Mutating a helical minibinder against a bacterial CoA-binding protein

The target was a bacterial protein containing a CoA-binding domain. Its site combined helices and loops, with nonpolar side chains lying among many charged ones.

Target sequence: MSNIARILQDSRIIAIVGMSDKPERASHEVADYLLRHGYRVLPVNPALAGRDVLGQRAYATLTQAAAAVAPARIDIVDCFRKPADILPIAEEAIAVKAGCLWLQLDVINEEAAQLARAAGLDVVMDHCTKIEHRKLAVAA

Starting binder sequence: LEEFLRKLAATEKEFAQIPASDSEAIEDLEFDYQLMKKMYEKDVQLDRAIAEAEANGKAGLEALKAVLNQ

This is the structural model for those sequences.
Amino acid sequence: MSNIARILQDSRIIAIVGMSDKPERASHEVADYLLRHGYRVLPVNPALAGRDVLGQRAYATLTQAAAAVAPARIDIVDCFRKPADILPIAEEAIAVKAGCLWLQLDVINEEAAQLARAAGLDVVMDHCTKIEHRKLAVAA
Amino acid sequence: LEEFLRKLAATEKEFAQIPASDSEAIEDLEFDYQLMKKMYEKDVQLDRAIAEAEANGKAGLEALKAVLNQ
Repeated sequence: MSNIARILQDSRIIAIVGMSDKPERASHEVADYLLRHGYRVLPVNPALAGRDVLGQRAYATLTQAAAAVAPARIDIVDCFRKPADILPIAEEAIAVKAGCLWLQLDVINEEAAQLARAAGLDVVMDHCTKIEHRKLAVAA
Repeated sequence: LEEFLRKLAATEKEFAQIPASDSEAIEDLEFDYQLMKKMYEKDVQLDRAIAEAEANGKAGLEALKAVLNQ
């Protein structure tokens, strides 16, 4: 069983950093998919704070999302942000003791990945949580 | 396909509404556009591999295994 497969099977709570309220966006489609497959989804985007997206309360920051689910942890920080924006997100994921820093398709930041790994987080880059979950379901 | 084409059209309209001088907004939307497109390409690739496995036995199964190992 791959590391990605293990992460998805063991996770329950996924924060989506860069969540959009526009149905055409990848983050919205992925959030909807993950909700339909039994994950708790925490939308994170300062622009959406306090609103509901797909029936889920949105938070301005990863820290606020983590506080809302405490004492449970955020298992995956699923990042829909440009590579240049990832380092602060990685620092916040470390601070809240998330399980995994996950960077979406074409999102690669080696500095952030090394920082998160050194802090004990799993790291996945350049993969889509939805696509990898689909692969897992097909293999079962 | 039809749903994806609607998503592309909506995104193209959004591009047209951003002033050319707002390079950060253009950059952000371009990122969203490329991510949407890449995810669709991966979804279609997987859909095709599944369909081939259902239709073509051993050869289709090999194609599916290759996609699953990406």

All structures were predicted, and the binding outcomes came from scoring their interfaces rather than from measurement.

The binder had three helices. The second ran from the target's Lys82 past Phe80, Ala26 and Leu105 to Arg134. The first lay beside target Lys22, Glu24 and Arg25, and the third beside Lys135 and Val138. Every mutation below was made in the binder, on the best design so far, called the incumbent.

1. Leu29Val with Leu64Met gave a mutant predicted to be looser than the incumbent. Position 29 only grazed target Arg25 with either residue. In the third helix, Leu64 had rested against target Val138, which methionine scarcely reached, so lost nonpolar contact was a plausible cause.

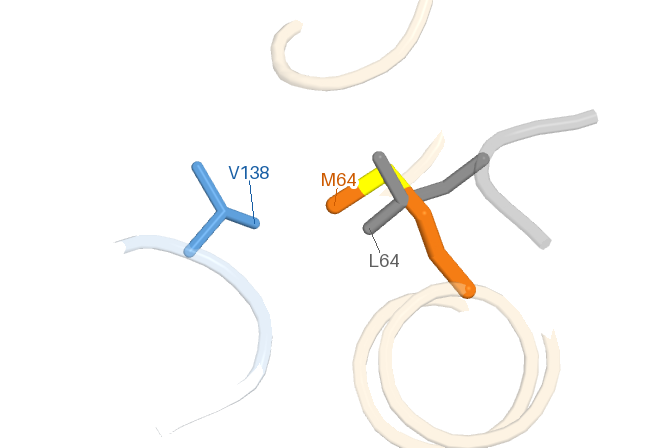
Leu64Met beside target Val138, with the old binder laid onto the new pose, the old side chain gray, the new one orange and the target's residue blue. Dashes in these pictures mark polar contacts in a single prediction; the description keeps to bonds found in a majority of the models.

2. What Glu27Lys and Asp32Trp produced was essentially unaltered predicted binding. The binder gave up its salt bridges from Glu27 to target Lys82 and from Asp32 to target Arg25. Tryptophan spread over the target's Arg25, Ser27 and Phe80, and may have repaid in buried surface what was lost in charge pairing.

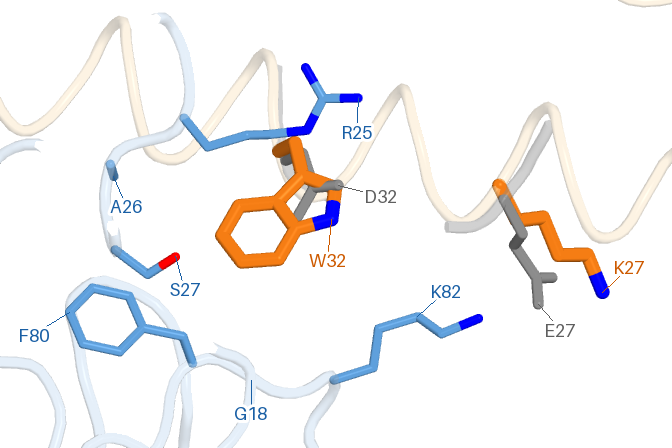
Asp32Trp and Glu27Lys with target Arg25, Ser27, Phe80 and Lys82.

3. The Glu27Gln, Phe31Glu form was modelled to grip the target about as tightly as the incumbent. Phe31 had lain against target Phe80, Arg81, Lys82 and Val107, whereas both new residues merely brushed Lys82. The contacts did not explain why losing the ring and the salt bridge from Glu27 cost so little.

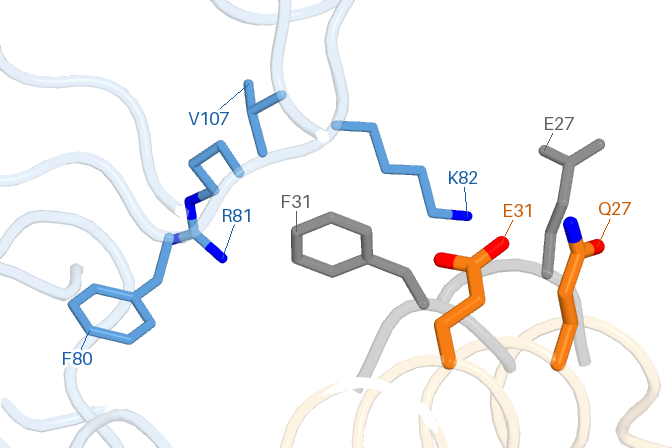
Phe31Glu and Glu27Gln with target Phe80, Arg81, Lys82 and Val107.

4. With Phe31Leu and Asp43Lys, the predicted result was a loss of binding. The smaller leucine kept target Arg81 and Lys82 but missed Phe80 and Val107. Asp43 had formed salt bridges with target Lys130 and Arg134, which lysine, itself positive, could not replace. Either change could have contributed.

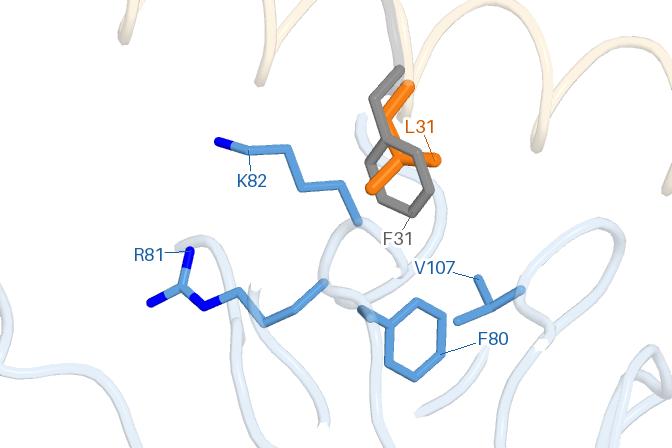
Phe31Leu with target Phe80, Arg81, Lys82 and Val107.

5. The Leu29Ile, Leu46Arg mutant was set against the incumbent, and its predicted binding was far inferior. It could not be placed reliably on the target, so its contacts were unknown. Leu46 had leaned on target Arg134, where a second arginine might be repelled, whereas Leu29 had been peripheral.

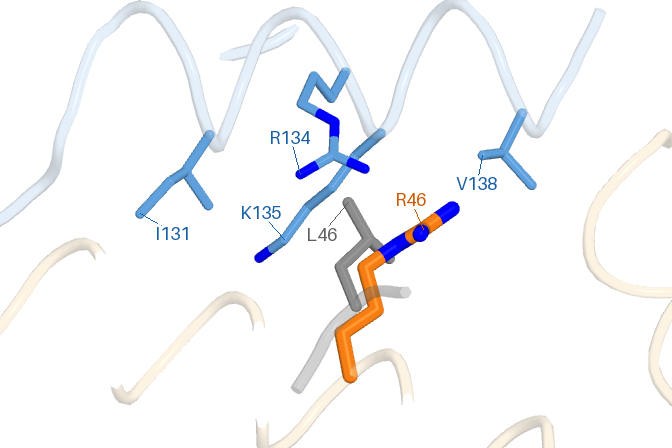
Leu46Arg with target Ile131, Arg134, Lys135 and Val138.

6. Phe31Tyr with Leu68Lys left the binder likely looser than the incumbent. Tyrosine retained target Lys82 and Val107 but lost Phe80 and Arg81. Leu68 had covered target Lys135 and Val138, while lysine found no lasting partner, perhaps because a positive side chain suited neither neighbor.

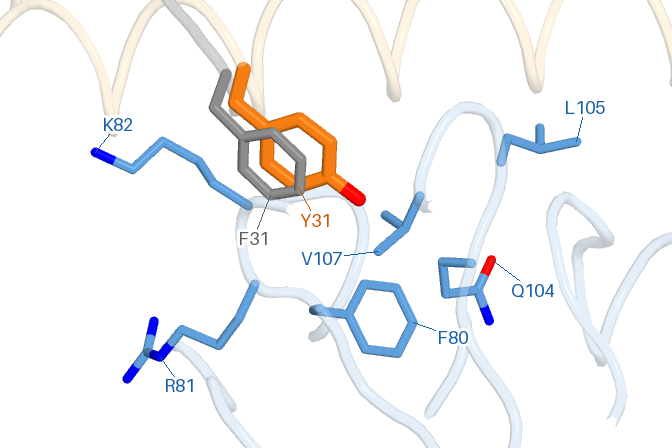
Phe31Tyr with target Phe80, Arg81, Lys82 and Val107.

7. Glu14Gln and Asp47Asn produced little change in computed binding. Glu14 had paired with target Lys22 and Arg25, but also sat near the like charge of Glu24. Glutamine touched Lys22 and hydrogen-bonded to Glu24 and Arg25. Asn47 likewise replaced a salt bridge to target Arg134 with a hydrogen bond. Neutral polar groups apparently served as well as acids here.

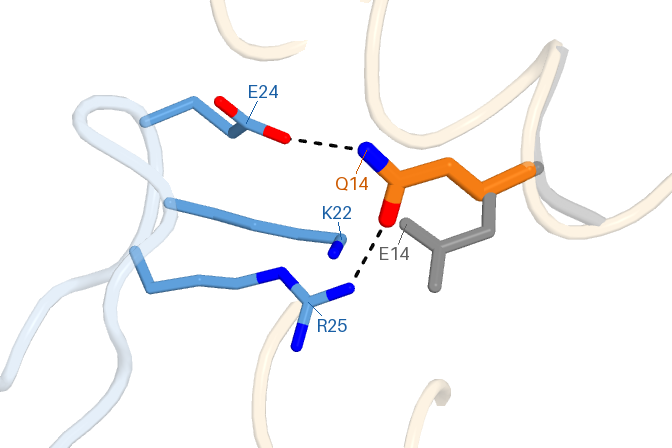
Glu14Gln with target Lys22, Glu24 and Arg25.

8. The Asp32Gln, Met36Val form was predicted to grip the target more tightly, and became the incumbent. Gln32 gave up the salt bridge to target Arg25 but stayed against that residue and hydrogen-bonded to the backbone of target Phe80. Met36 had only skimmed target Glu24 and Ala26, whereas the compact valine settled on Ala26. Closer fit was a reasonable explanation, although neither mutation was tested alone.

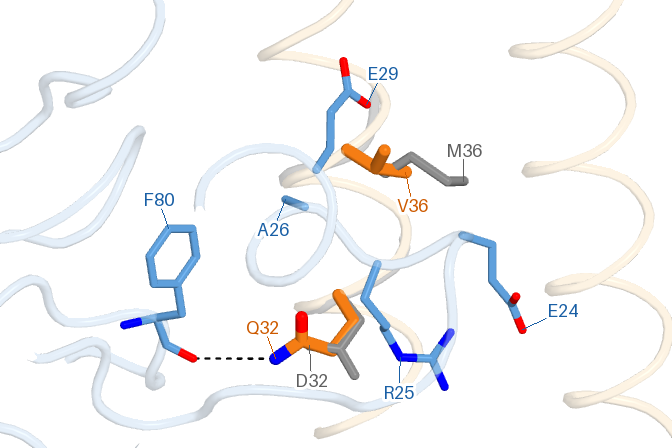
Asp32Gln and Met36Val with target Glu24, Arg25, Ala26 and Phe80.

9. When the binder took on Ala10Ile and Lys65Gln, no clear change in binding was predicted. Isoleucine touched target Glu24 just as alanine had, so its bulk found no new partner. Gln65 lost the lysine's contact with target Ala139, which binder Leu68 picked up. The incumbent was retained.

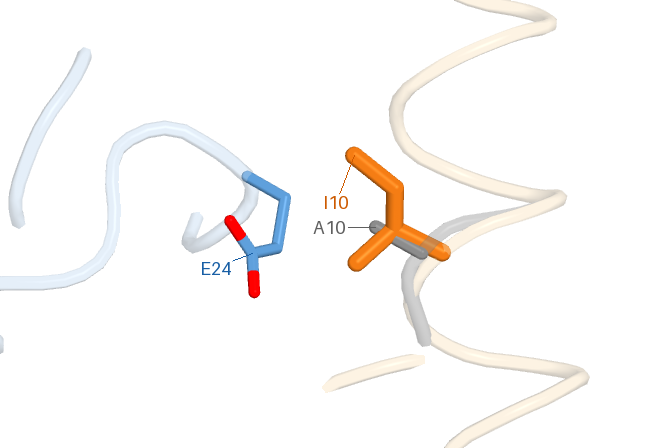
Ala10Ile beside target Glu24.

10. The Leu1Gln, Leu61Met mutant proved superior in predicted binding and became the incumbent. Neither position, at the binder's amino terminus or in its third helix, held a steady contact with the target before or after. The contacts therefore offered no explanation, and any effect was presumably indirect.

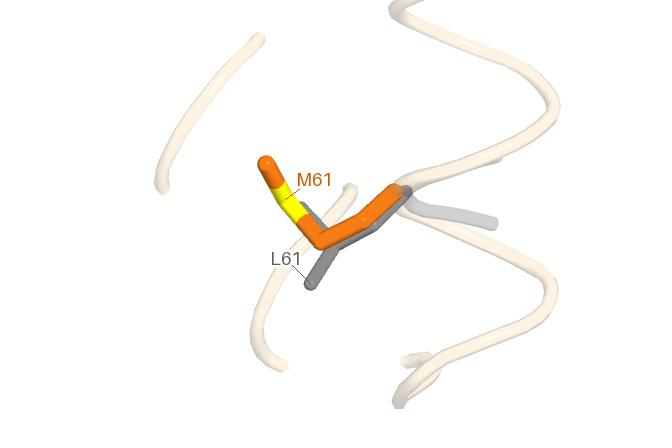
Leu61Met, with no target residue close enough to be drawn.

11. Glu14Tyr with Gln32Trp made a binder expected to be looser than the incumbent. Tyr14 lay against target Lys22 and Glu24 and hydrogen-bonded to the latter, but both salt bridges were gone. Trp32, like glutamine, touched only target Arg25. Since Gln14 had been tolerated while keeping a hydrogen bond to Arg25, losing that partner altogether may have mattered.

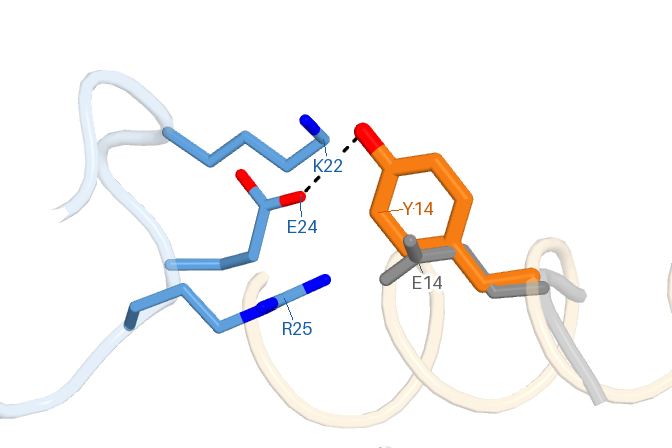
Glu14Tyr with target Lys22, Glu24 and Arg25.

12. What Phe31Tyr and Met39Tyr produced was weaker predicted binding. Tyr31 kept the phenylalanine's partners and added a hydrogen bond to the backbone of target Arg81. Tyr39 kept the methionine's contacts with target Ala26, Glu29 and Cys128, reached Lys130 and Ile131, and hydrogen-bonded to Glu29 and Lys130. However, binder Leu35 lost target Leu105, and binder Val36 shifted from target Ala26 to Arg25. The added bulk may have unseated these neighbors.

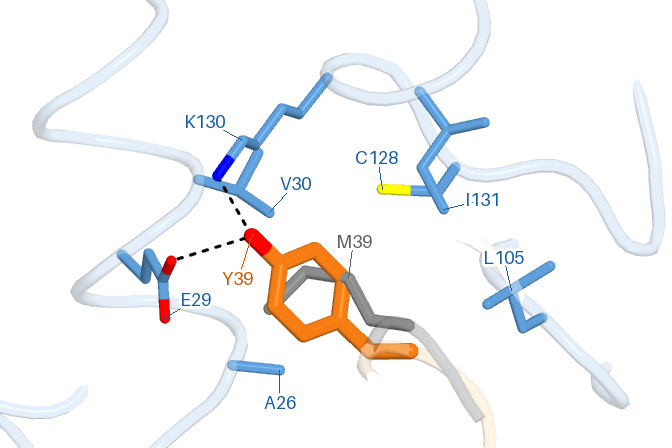
Met39Tyr with target Ala26, Glu29, Cys128, Lys130 and Ile131.

13. The Phe31Leu, Asp43Glu form was modelled to grip the target less tightly. Leu31 again missed target Phe80 and Val107. Glu43 preserved the salt bridges to target Lys130 and Arg134, but not the hydrogen bond from the binder's backbone to Arg134. Keeping the negative charge was thus insufficient in this pairing.

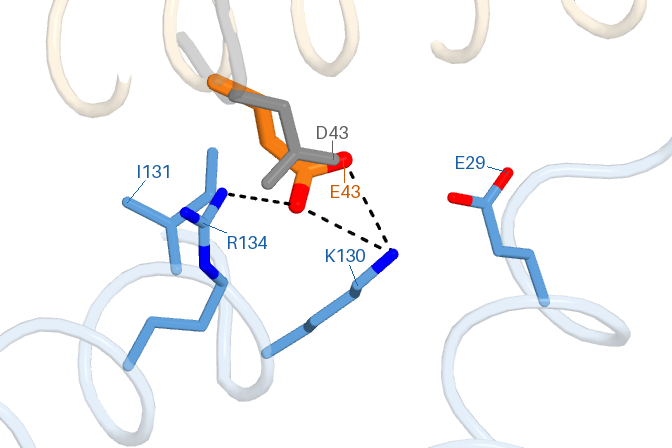
Asp43Glu with target Glu29, Lys130, Ile131 and Arg134.

14. Taking on Leu35Phe and Lys38Leu brought a predicted loss of binding. Phe35 kept target Ala26 and Phe80 but traded Leu105 for Gln104 and Val107, while binder Phe31 lost Phe80 and Val107, which suggested competition between the rings. Leu38 still touched target Leu105 and Asp106, but could not form the lysine's salt bridge to Asp106.

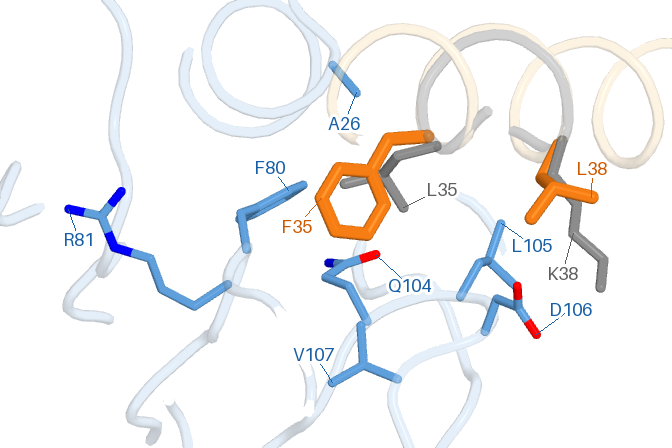
Leu35Phe and Lys38Leu with target Ala26, Phe80, Gln104, Leu105, Asp106 and Val107.

15. Set against the incumbent, the Leu29Asp, Ile50Gln mutant was inferior in computed binding. Asp29 gained a salt bridge to target Arg25, which leucine had only grazed. However, the polar Gln50 largely gave up the isoleucine's contact with target Val138, and binder Lys7 lost target Glu24 and its salt bridge to target Glu29. These losses probably outweighed the new charge pair.

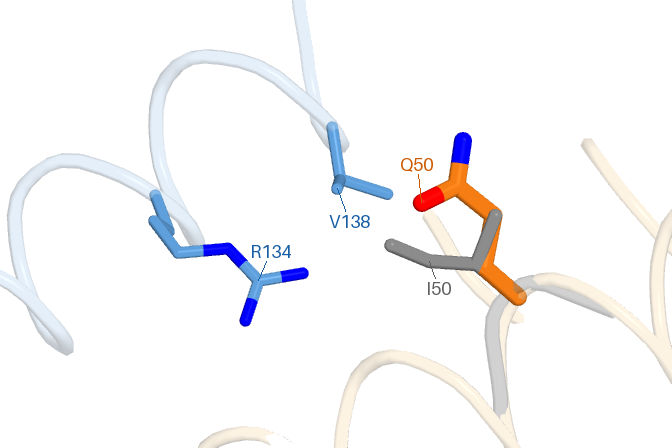
Ile50Gln with target Arg134 and Val138.

16. Leu46Arg with Asp47Met left the binder likely much looser than the incumbent. Leu46 had rested on target Arg134 and Lys135, whereas arginine put a positive charge beside Arg134. Met47 lost the salt bridge to that residue and found no stable substitute, and binder Asp43 lost its bridge to target Lys130. Repulsion together with lost charge pairing could have accounted for the large drop.

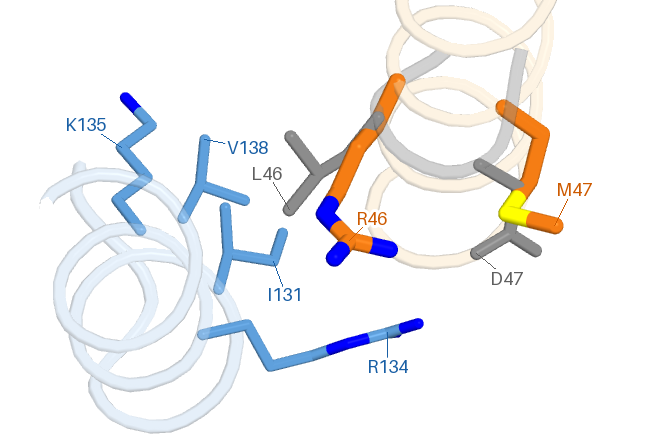
Leu46Arg and Asp47Met with target Ile131, Arg134, Lys135 and Val138.

17. Gln32Asp and Val36Ser produced weaker predicted binding. Asp32 restored the original salt bridge to target Arg25, and Ser36 exchanged the valine's nonpolar contact with target Ala26 for a hydrogen bond to its backbone. Polar groups must shed water to make such bonds, which may explain why these did not repay the lost packing.

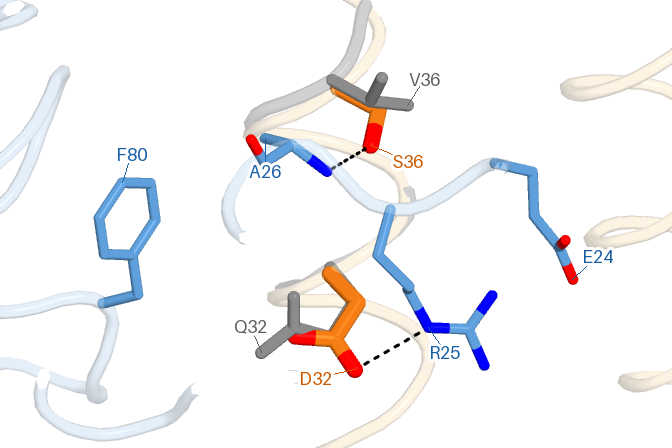
Val36Ser and Gln32Asp with target Glu24, Arg25, Ala26 and Phe80.

18. The Phe31Glu, Leu46Tyr form was predicted to grip the target far less tightly. Glu31 exchanged the ring's broad contact for a salt bridge to target Lys82. Tyr46 stayed on target Arg134 and Lys135 and hydrogen-bonded to the backbone of Arg134, but binder Leu35 lost target Phe80, and binder Asp43 lost target Ile131. Because Phe31Glu had been tolerated in mutant 3, albeit on an earlier incumbent, suspicion fell on position 46. Tyrosine and arginine may both have been too large or too polar there.

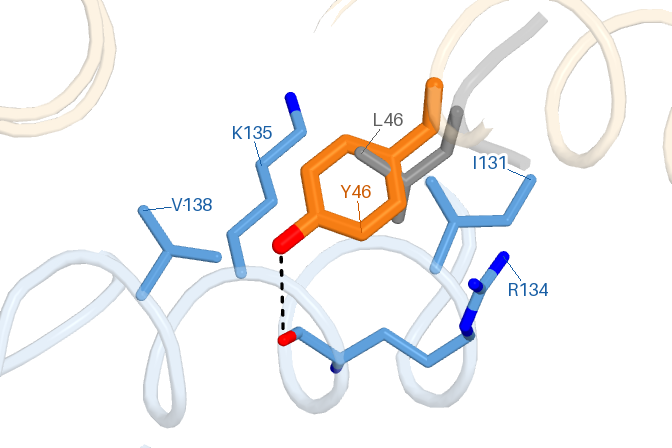
Leu46Tyr with target Ile131, Arg134, Lys135 and Val138.

The best design was mutant 10, which carried Leu1Gln, Asp32Gln, Met36Val and Leu61Met. Its interface was modelled with confidence, and it was predicted to bind better than the starting design.

Final binder sequence: QEEFLRKLAATEKEFAQIPASDSEAIEDLEFQYQLVKKMYEKDVQLDRAIAEAEANGKAGMEALKAVLNQ

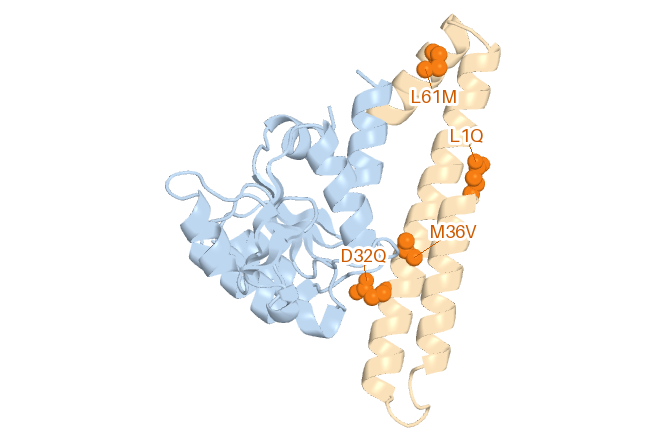
The final complex, with the target pale blue, the binder pale orange and the side chains that differ from the start as orange spheres.

The predictions favored a closely fitting, largely nonpolar face on the binder's second helix, although paired mutations left each position's share uncertain. Leu35 and Met39 covered target Ala26, Phe80, Leu105 and Cys128, and the preferred neighbors were a compact valine at 36 and a neutral glutamine at 32. Phe31 spanned target Phe80 to Lys82 and Val107; no mutant replacing it improved, though one was tolerated. The strongest signal was for leucine at 46, against target Arg134 and Lys135, since every mutant replacing it fared far worse. Binder Ile50, Leu64 and Leu68 supplied the favored aliphatic cover for target Val138.

Around this face, the predictions favored binder Lys38 opposite target Asp106, and binder Asp43 between target Lys130 and Arg134. Binder positions 14 and 47 accepted an acid or its amide, and the charge at 27 appeared dispensable. They disfavored larger rings at 35 and 39, positive charge facing target Arg134, and polar replacements for the nonpolar residues at 36, 46, 50 and 68. A new hydrogen bond or salt bridge was not enough to improve predicted binding when the surrounding packing was lost.